# Substitutions in a minibinder against a DUF6966 protein

The target is the DUF6966 domain-containing protein from Cysteiniphilum marinum.

Target sequence: MKLNIEQISILESYIHEIIKLLKKYNEYNYLIVFDKAIQSEINIDTISNILSLYWGGMASFNDLILQNNYSMDKEDNNKLSSLRSSIYNICCTLISKS

Starting binder sequence: GLSPEERKRAYRAFGIVYPAVREEGESIAAAFKALSPEDRRLLKELVKPSMPAEHEEYREVILAN

This is the structural model for those sequences.
């Protein structure tokens, strides 16, 4: 079972970016999933684990808003929204071809 | 619920439907009905408990068919 190498590389780039955001806001529950995803070769189990964040029900990853004690950063939340969507889309593409 | 293997297969089935609708312009019903009977069954089980807002239209159509 062989995944597209270019798409895996793109996914890894997105994961590195979203890790930076999640670390900045101490979002450890989501961070641990993405950290684990890049520790080894991305395979179908890795993709399935990432997708489980999106299908988590109430208080899911889809509902995450980045904020500190005083304000919500608009640019960071726009970046999160973009990365969240891009990661989801490429994971769906990768798993559909597996 | 779904076993880990069934969940992966259900994710694969949704990964076929979602881009077909978003990128190819297919209706949700048509994309769903193109799946095998077993993939349709597993995808129905996946969406039953899910409540993500961006997927609610998919959930409604999938469960109706």
């Amino acid at each position: 079972m062989k995944l597209n190498i270019e798409q895996i590389s793109i996914l890894e780039s997105y994961i590195h970016e979203i890790i930076k955001l999640l670390k900045k806001y101490n979002e450890y529950n989501y961070l641990i999933v993405f950290d684990k995803a890049i520790q080894s070769e991305i395979n179908i189990d890795t993709i399935s684990n990432i997708l489980s964040l999106y299908w988590g029900g109430m208080a899911s990853f889809n509902d995450l808003i980045l904020q500190n004690n005083y304000s919500m950063d608009k640019e960071d939340n726009n970046k999160l929204s973009s990365l969240r969507s891009s990661i989801y889309n490429i994971c769906c593409t990768l798993i559909s071809k597996s | 619920g779904l076993s880990p293997e069934e969940r992966k297969r259900a994710y694969r089935a949704f990964g076929i439907v979602y881009p077909a609708v978003r990128e190819e312009g297919e209706s949700i019903a048509a994309a769903f009905k193109a799946l095998s009977p077993e993939d349709r069954r597993l995808l129905k089980e996946l969406v039953k408990p899910s409540m993500p807002a961006e997927h609610e239209e998919y959930r409604e159509v999938i469960l109706a068919n």

All structures and all changes in binding described here are computed predictions, and none has been checked by measurement.

## Helix 1 and the binder residues around target W55

Design 1 makes R12Q+L46M in the starting binder, which serves as the template, the best design so far. Binder R12, in helix 1, lies against target I95 and S96, while L46, in helix 3, rests on target W55. Predicted binding is reduced. The variant has no reliable placement on the target, so its contacts are unknown. Losing arginine's reach and charge may matter, but so may the more flexible methionine.

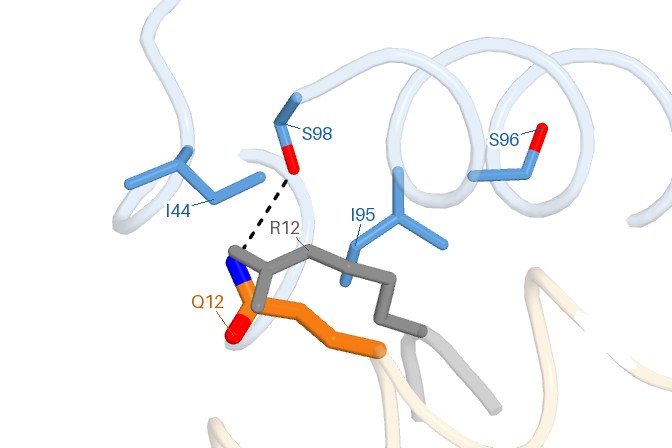
R12Q, with the old side chain in gray, the new one in orange, and target I44, I95, S96 and S98 in blue. The close-ups each come from a single predicted structure, whose polar contacts are dashed; a bond that most other predictions lack is treated as absent in the text.

Design 2 carries G15Y+H55W. Binder G15, in helix 1, only grazes target C92 and S96. Binder H55, in a loop, touches target W55 and Y88 and hydrogen-bonds to the latter. The pair is predicted to impair binding. No dependable pose emerges, and either large ring could be crowding a space that suits a smaller residue.

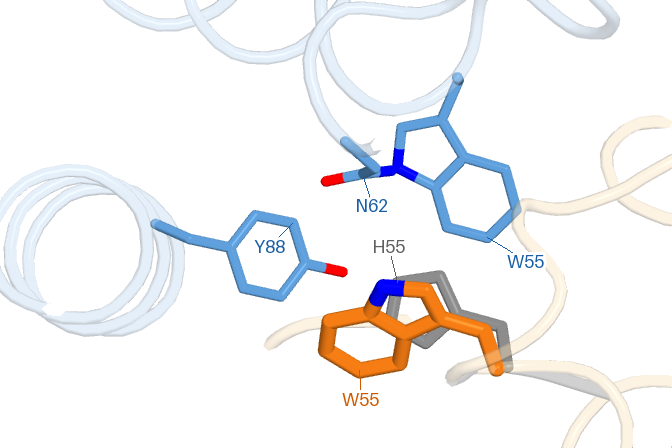
Binder H55W, laid onto the template's pose, with target W55, N62 and Y88.

Design 3, R12Y+E54S, replaces the arginine against target I95 and S96 and a binder loop glutamate that brushes target N62. Predicted binding is weaker, and the bound arrangement is uncertain. A rigid, neutral ring may be a poor stand-in for arginine, though its effect cannot be separated from that of E54S.

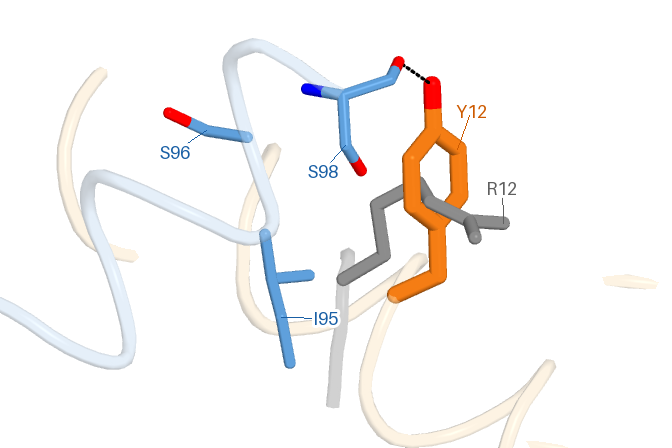
R12Y beside target I95, S96 and S98.

Design 4 changes neighbours in helix 1 with G15N+I16A. Binder G15 sits at the edge of contact with target C92 and S96, and I16 leans on S96. Predicted binding is reduced. The new contacts cannot be read with confidence. Alanine probably covers less of the target than isoleucine, and asparagine may put a polar group where it finds no partner.

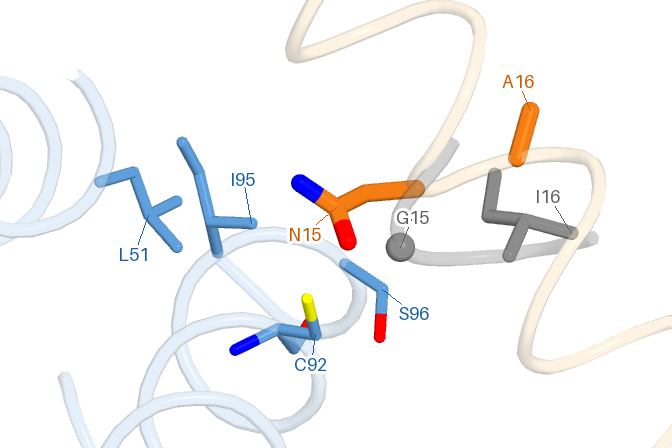
G15N+I16A with target L51, C92, I95 and S96.

Design 5 combines R12E+V47N. Binder R12 meets target I95 and S96, and V47, in helix 3, meets target W55. These substitutions are predicted to impair binding, and they leave no trustworthy pose. One reverses a charge and the other offers a polar amide to a largely nonpolar ring, so either could be responsible.

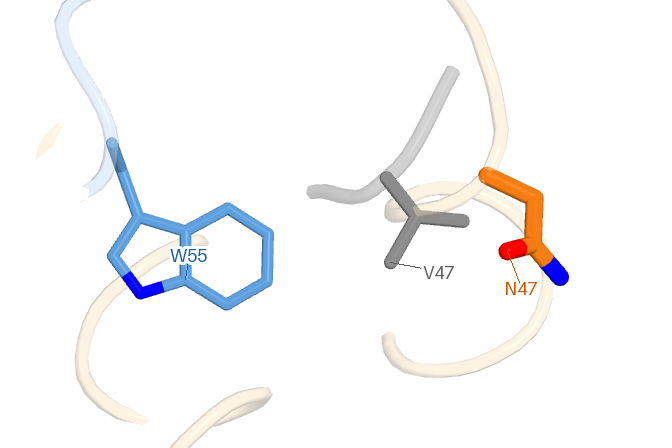
V47N, superimposed on the template's pose, next to target W55.

Design 6 makes V47F alone, changing the same binder valine against target W55. Predicted binding is weaker, so the starting binder remains the template. The pose is unresolved, but added hydrophobic bulk is evidently not enough. Together with design 5, this suggests that the position suits a side chain that is both nonpolar and compact.

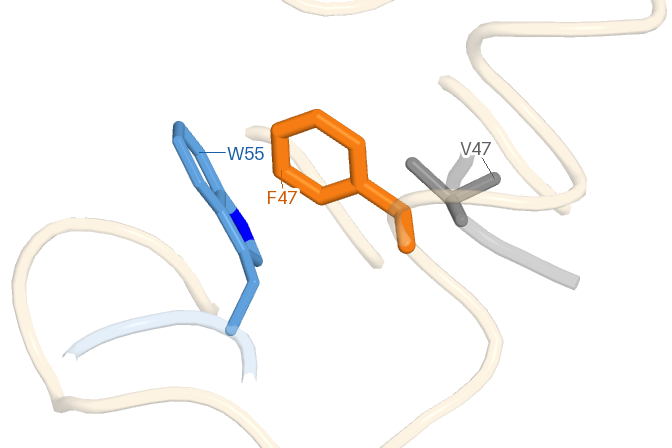
V47F next to target W55.

## The loop after helix 3

Design 7 introduces S50N+M51I. In this binder loop, S50 touches target W55, while M51 makes no lasting contact with the target. Predicted binding is improved, and both substitutions enter the template.

Binder N50 now lies against target G57, and I51 takes over the contact with target W55. Elsewhere, binder P52 reaches target Y54, binder K8 reaches target I44, and binder Y11 gains a hydrogen bond to target S52. A branched hydrocarbon plausibly covers tryptophan better than serine does and may help seat the whole binder, although neither substitution is tested alone.

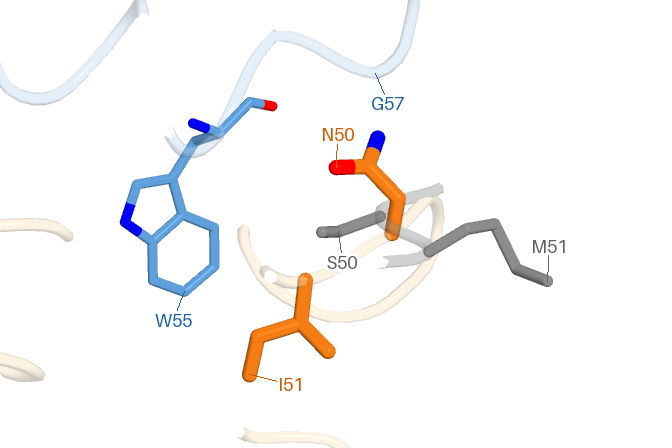
S50N+M51I with target W55 and G57.

## Along helix 1 and across to the loop

Design 8 is K8R. Binder K8, in helix 1, lies along target I44 and S48 and forms a salt bridge with target D45. The substitution is predicted to impair binding. Arginine keeps the salt bridge and the S48 contact but loses I44, and the hydrogen bond from binder Y11 to target S52 disappears. Charge alone seems insufficient here, perhaps because the broader guanidinium group shifts how the helix sits.

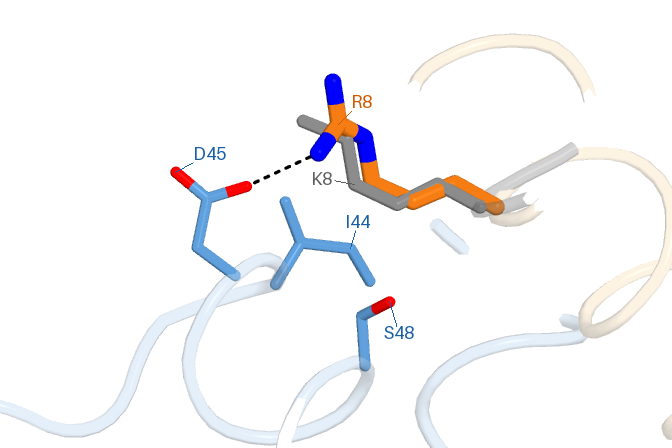
K8R among target I44, D45 and S48.

Design 9 pairs Y18Q+E54F. Binder Y18, in helix 1, rests on target Y88 and C92 and hydrogen-bonds to N89, while binder E54 makes only glancing contact with target N62. Predicted binding is much weaker, with no reliable pose. Glutamine may give up useful nonpolar surface, or phenylalanine may suit the loop poorly.

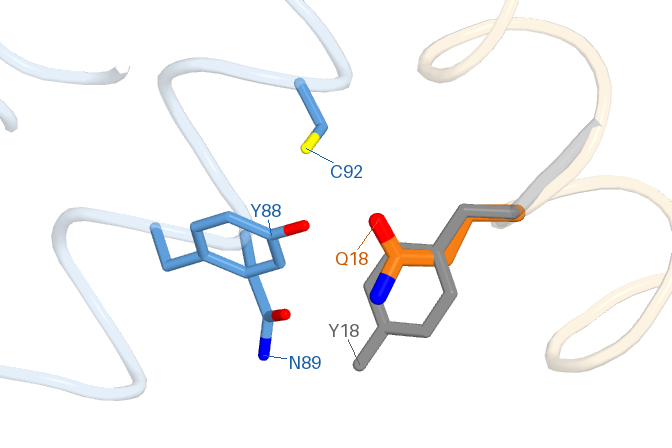
Y18Q, overlaid on the template's pose, with target Y88, N89 and C92.

Design 10, Y11F, changes a helix 1 tyrosine that sits against target S48, L51 and W55 and hydrogen-bonds to S52. Predicted binding is reduced, and the variant cannot be placed with confidence. Since phenylalanine lacks only the hydroxyl, that group appears useful, possibly because it suits the target serines beside the ring.

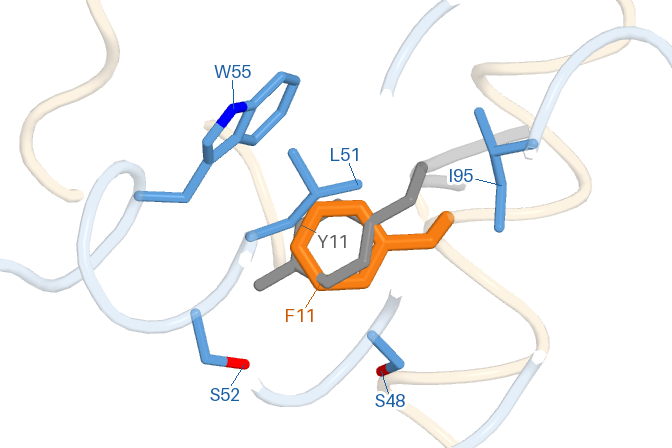
Y11F with target S48, L51, S52, W55 and I95.

Design 11 makes I16T at the binder isoleucine that leans on target S96. Predicted binding is weaker. Threonine only skims S96, and binder K8 loses its contact with target I44. Threonine is branched like isoleucine but shorter and more polar, so the position may need nonpolar reach, a reading that also fits I16A in design 4.

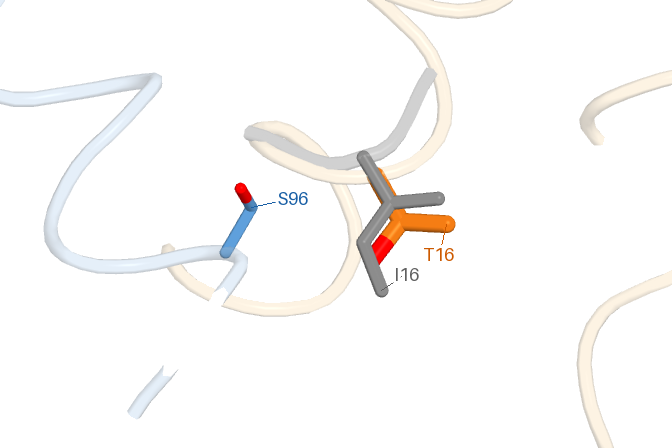
I16T beside target S96.

Design 12 carries Y18L+P19L. Binder Y18 contacts target Y88 and C92 and hydrogen-bonds to N89, whereas its helix 1 neighbour P19 has no consistent target contact. Predicted binding is greatly improved, and the pair joins S50N+M51I in the template.

Binder L18 lies against target C92, and L19 against target T93. The tyrosine's hydrogen bond is therefore dispensable in this setting. Proline lacks the backbone amide hydrogen that a helix uses, so replacing it may regularize helix 1 as well as add a contact. Leucine at 18 also keeps nonpolar surface that glutamine would not. The share due to each substitution is unknown.

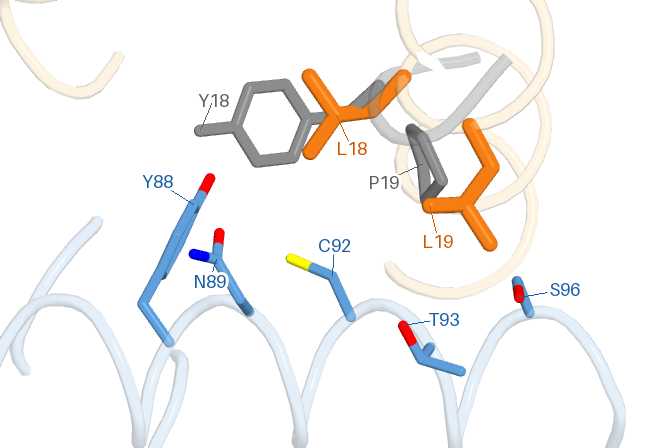
Y18L+P19L with target Y88, N89, C92, T93 and S96.

Design 13 is K8Y+H55M. Binder K8 runs along target I44, D45 and S48 and forms the salt bridge with D45, while binder H55 touches and hydrogen-bonds to target Y88. The pair is predicted to impair binding severely.

Binder Y8 touches target I44 and I95 and hydrogen-bonds to S98, and M55 stays against target Y88 without a hydrogen bond. Binder Y11 and F14 gain contact with target I95 and Y88, respectively, while binder P52 leaves target W55. The new contacts apparently do not make up for the lost polar interactions with D45 and Y88.

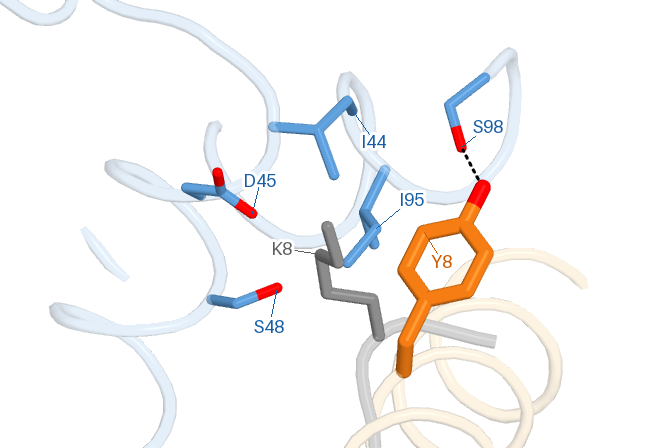
K8Y with target I44, D45, S48, I95 and S98.

Design 14, K8Y+F14T, changes the lysine paired with target D45 and a helix 1 phenylalanine that rests on target W55. Predicted binding is sharply reduced. Binder Y8 makes the same contacts as in design 13, and T14 hardly reaches target W55 and Y88. Binder L18 moves from target C92 to Y88, and binder H55 gains contact with target W55. The missing salt bridge is a suspect common to both designs, but losing the aromatic ring at 14 may also contribute.

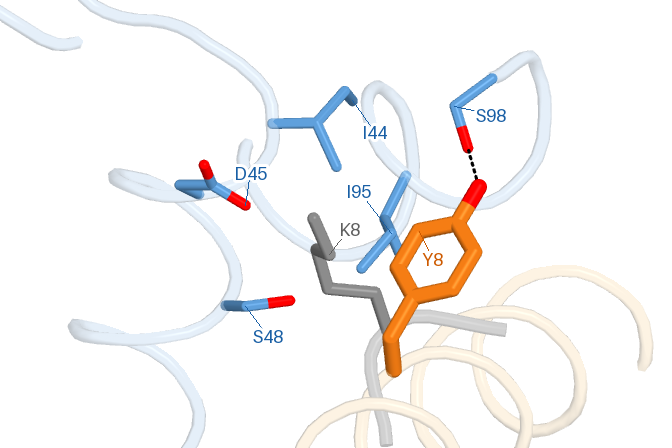
K8Y in design 14, shown with target I44, D45, S48, I95 and S98.

Design 15 makes G15A at the helix 1 glycine that grazes target C92 and S96. Predicted binding is stronger, and G15A is added to the template.

Alanine settles against both C92 and S96. Binder Y11 gains contact with target S52, although binder R12 loses target S96 and binder L19 loses target T93. A methyl group probably fills a small gap, and alanine also favors a helix more than glycine does. A shallow space would fit the results with tyrosine and asparagine here, though each came with another substitution.

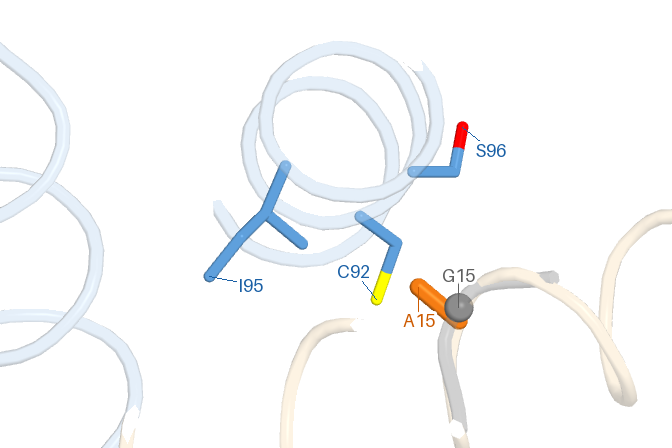
G15A with target C92, I95 and S96.

Design 16 is R12L. In the current template, binder R12 lies on target I95 and hydrogen-bonds to the backbone of S98, the target's C-terminal residue. Predicted binding is much weaker, and no dependable pose is found. This substitution isolates position 12. Leucine could offer I95 a nonpolar surface, but it is short, uncharged and has no hydrogen-bond donor in its side chain, which suggests that arginine's polar tip matters.

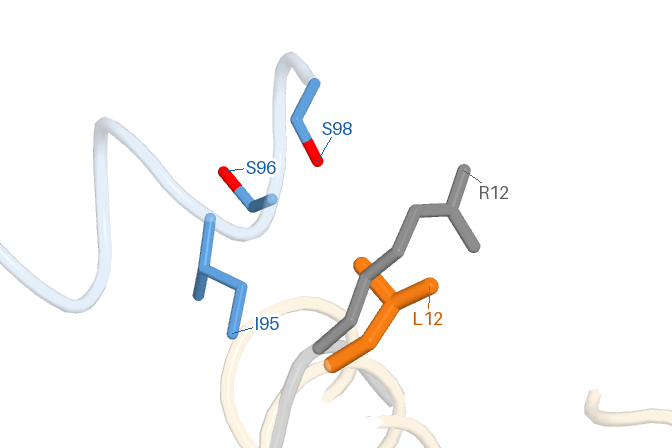
R12L beside target I95, S96 and S98.

Design 17 combines R12N+P52L, changing the arginine that spans target I95 and S98 and the binder loop proline that sits on target Y54 and W55. Predicted binding is greatly reduced, and the new contacts are uncertain. Asparagine can donate hydrogen bonds but may be too short to reach S98, while leucine may loosen a loop that proline holds in shape.

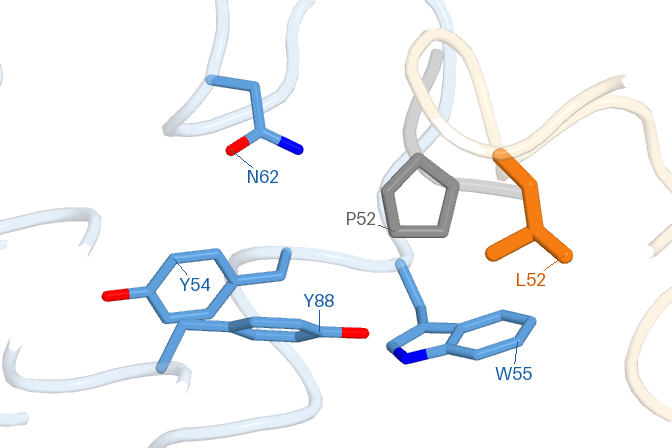
P52L, laid onto the template's pose, with target Y54, W55, N62 and Y88.

Design 18 carries K8F+Y11K. Binder K8 touches target I44 and S48 and pairs with D45, and binder Y11 lies against target S48, L51, S52 and W55. The substitutions are predicted to impair binding heavily, so the template stands. There is no reliable pose to inspect. Likely costs are the loss of a positive partner for D45 and the arrival of a charge beside nonpolar L51 and W55.

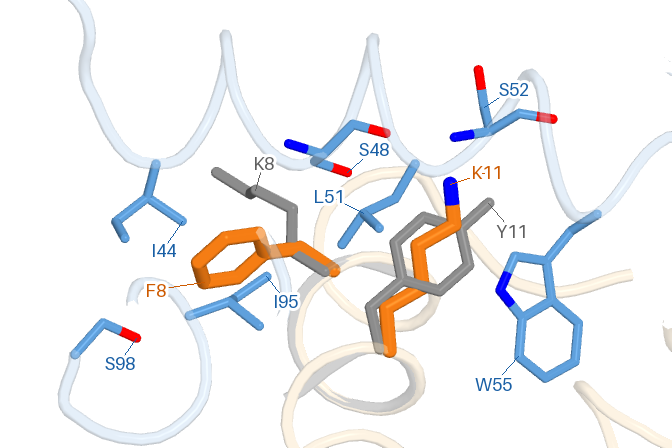
K8F+Y11K, overlaid on the template's pose, with target I44, S48, L51, S52, W55, I95 and S98.

## The whole interface

The best binder is design 15, which carries G15A+Y18L+P19L+S50N+M51I. Its predicted binding is much stronger than that of the starting binder, and its interface is modelled with confidence.

Final binder sequence: GLSPEERKRAYRAFAIVLLAVREEGESIAAAFKALSPEDRRLLKELVKPNIPAEHEEYREVILAN

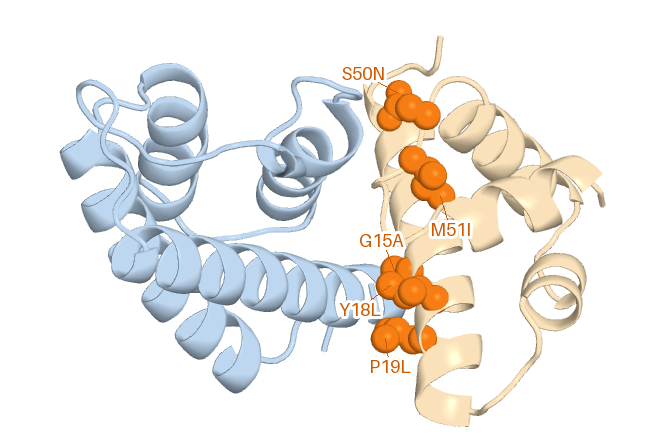
The final complex, with the target in pale blue, the binder in pale orange, and the side chains that differ from the start as orange spheres.

The predictions favor a binder that surrounds target W55 with aromatic and aliphatic side chains, here Y11, F14, L46, V47, I51 and P52. Tyrosine is preferred to phenylalanine at binder position 11, and valine to phenylalanine at 47. In the binder loop, N50 and I51 are favored as a pair, meeting target G57 and W55.

Facing target C92 and S96, the predictions favor a small alanine at binder position 15 and a longer nonpolar isoleucine at 16. Leucines at 18 and 19 are favored together. Neither is among the main contacts of the final model, so their benefit may lie partly in the shape of the helix.

The modelled polar anchors are binder K8 to target D45, binder R12 to the backbone of target S98, and binder H55 to target Y88. Single substitutions support keeping lysine at 8 and especially arginine at 12, while the evidence for H55 comes only from paired changes. Binder R22 also hydrogen-bonds to target N89, and binder E5 sits near the like charge of target D45, but neither position is tested.

The predictions argue against trading these anchors for hydrophobic bulk, shortening binder position 16 or enlarging 47. Less directly, they also disfavor large residues at 15 and small polar or charged replacements for the binder side chains that cover target W55.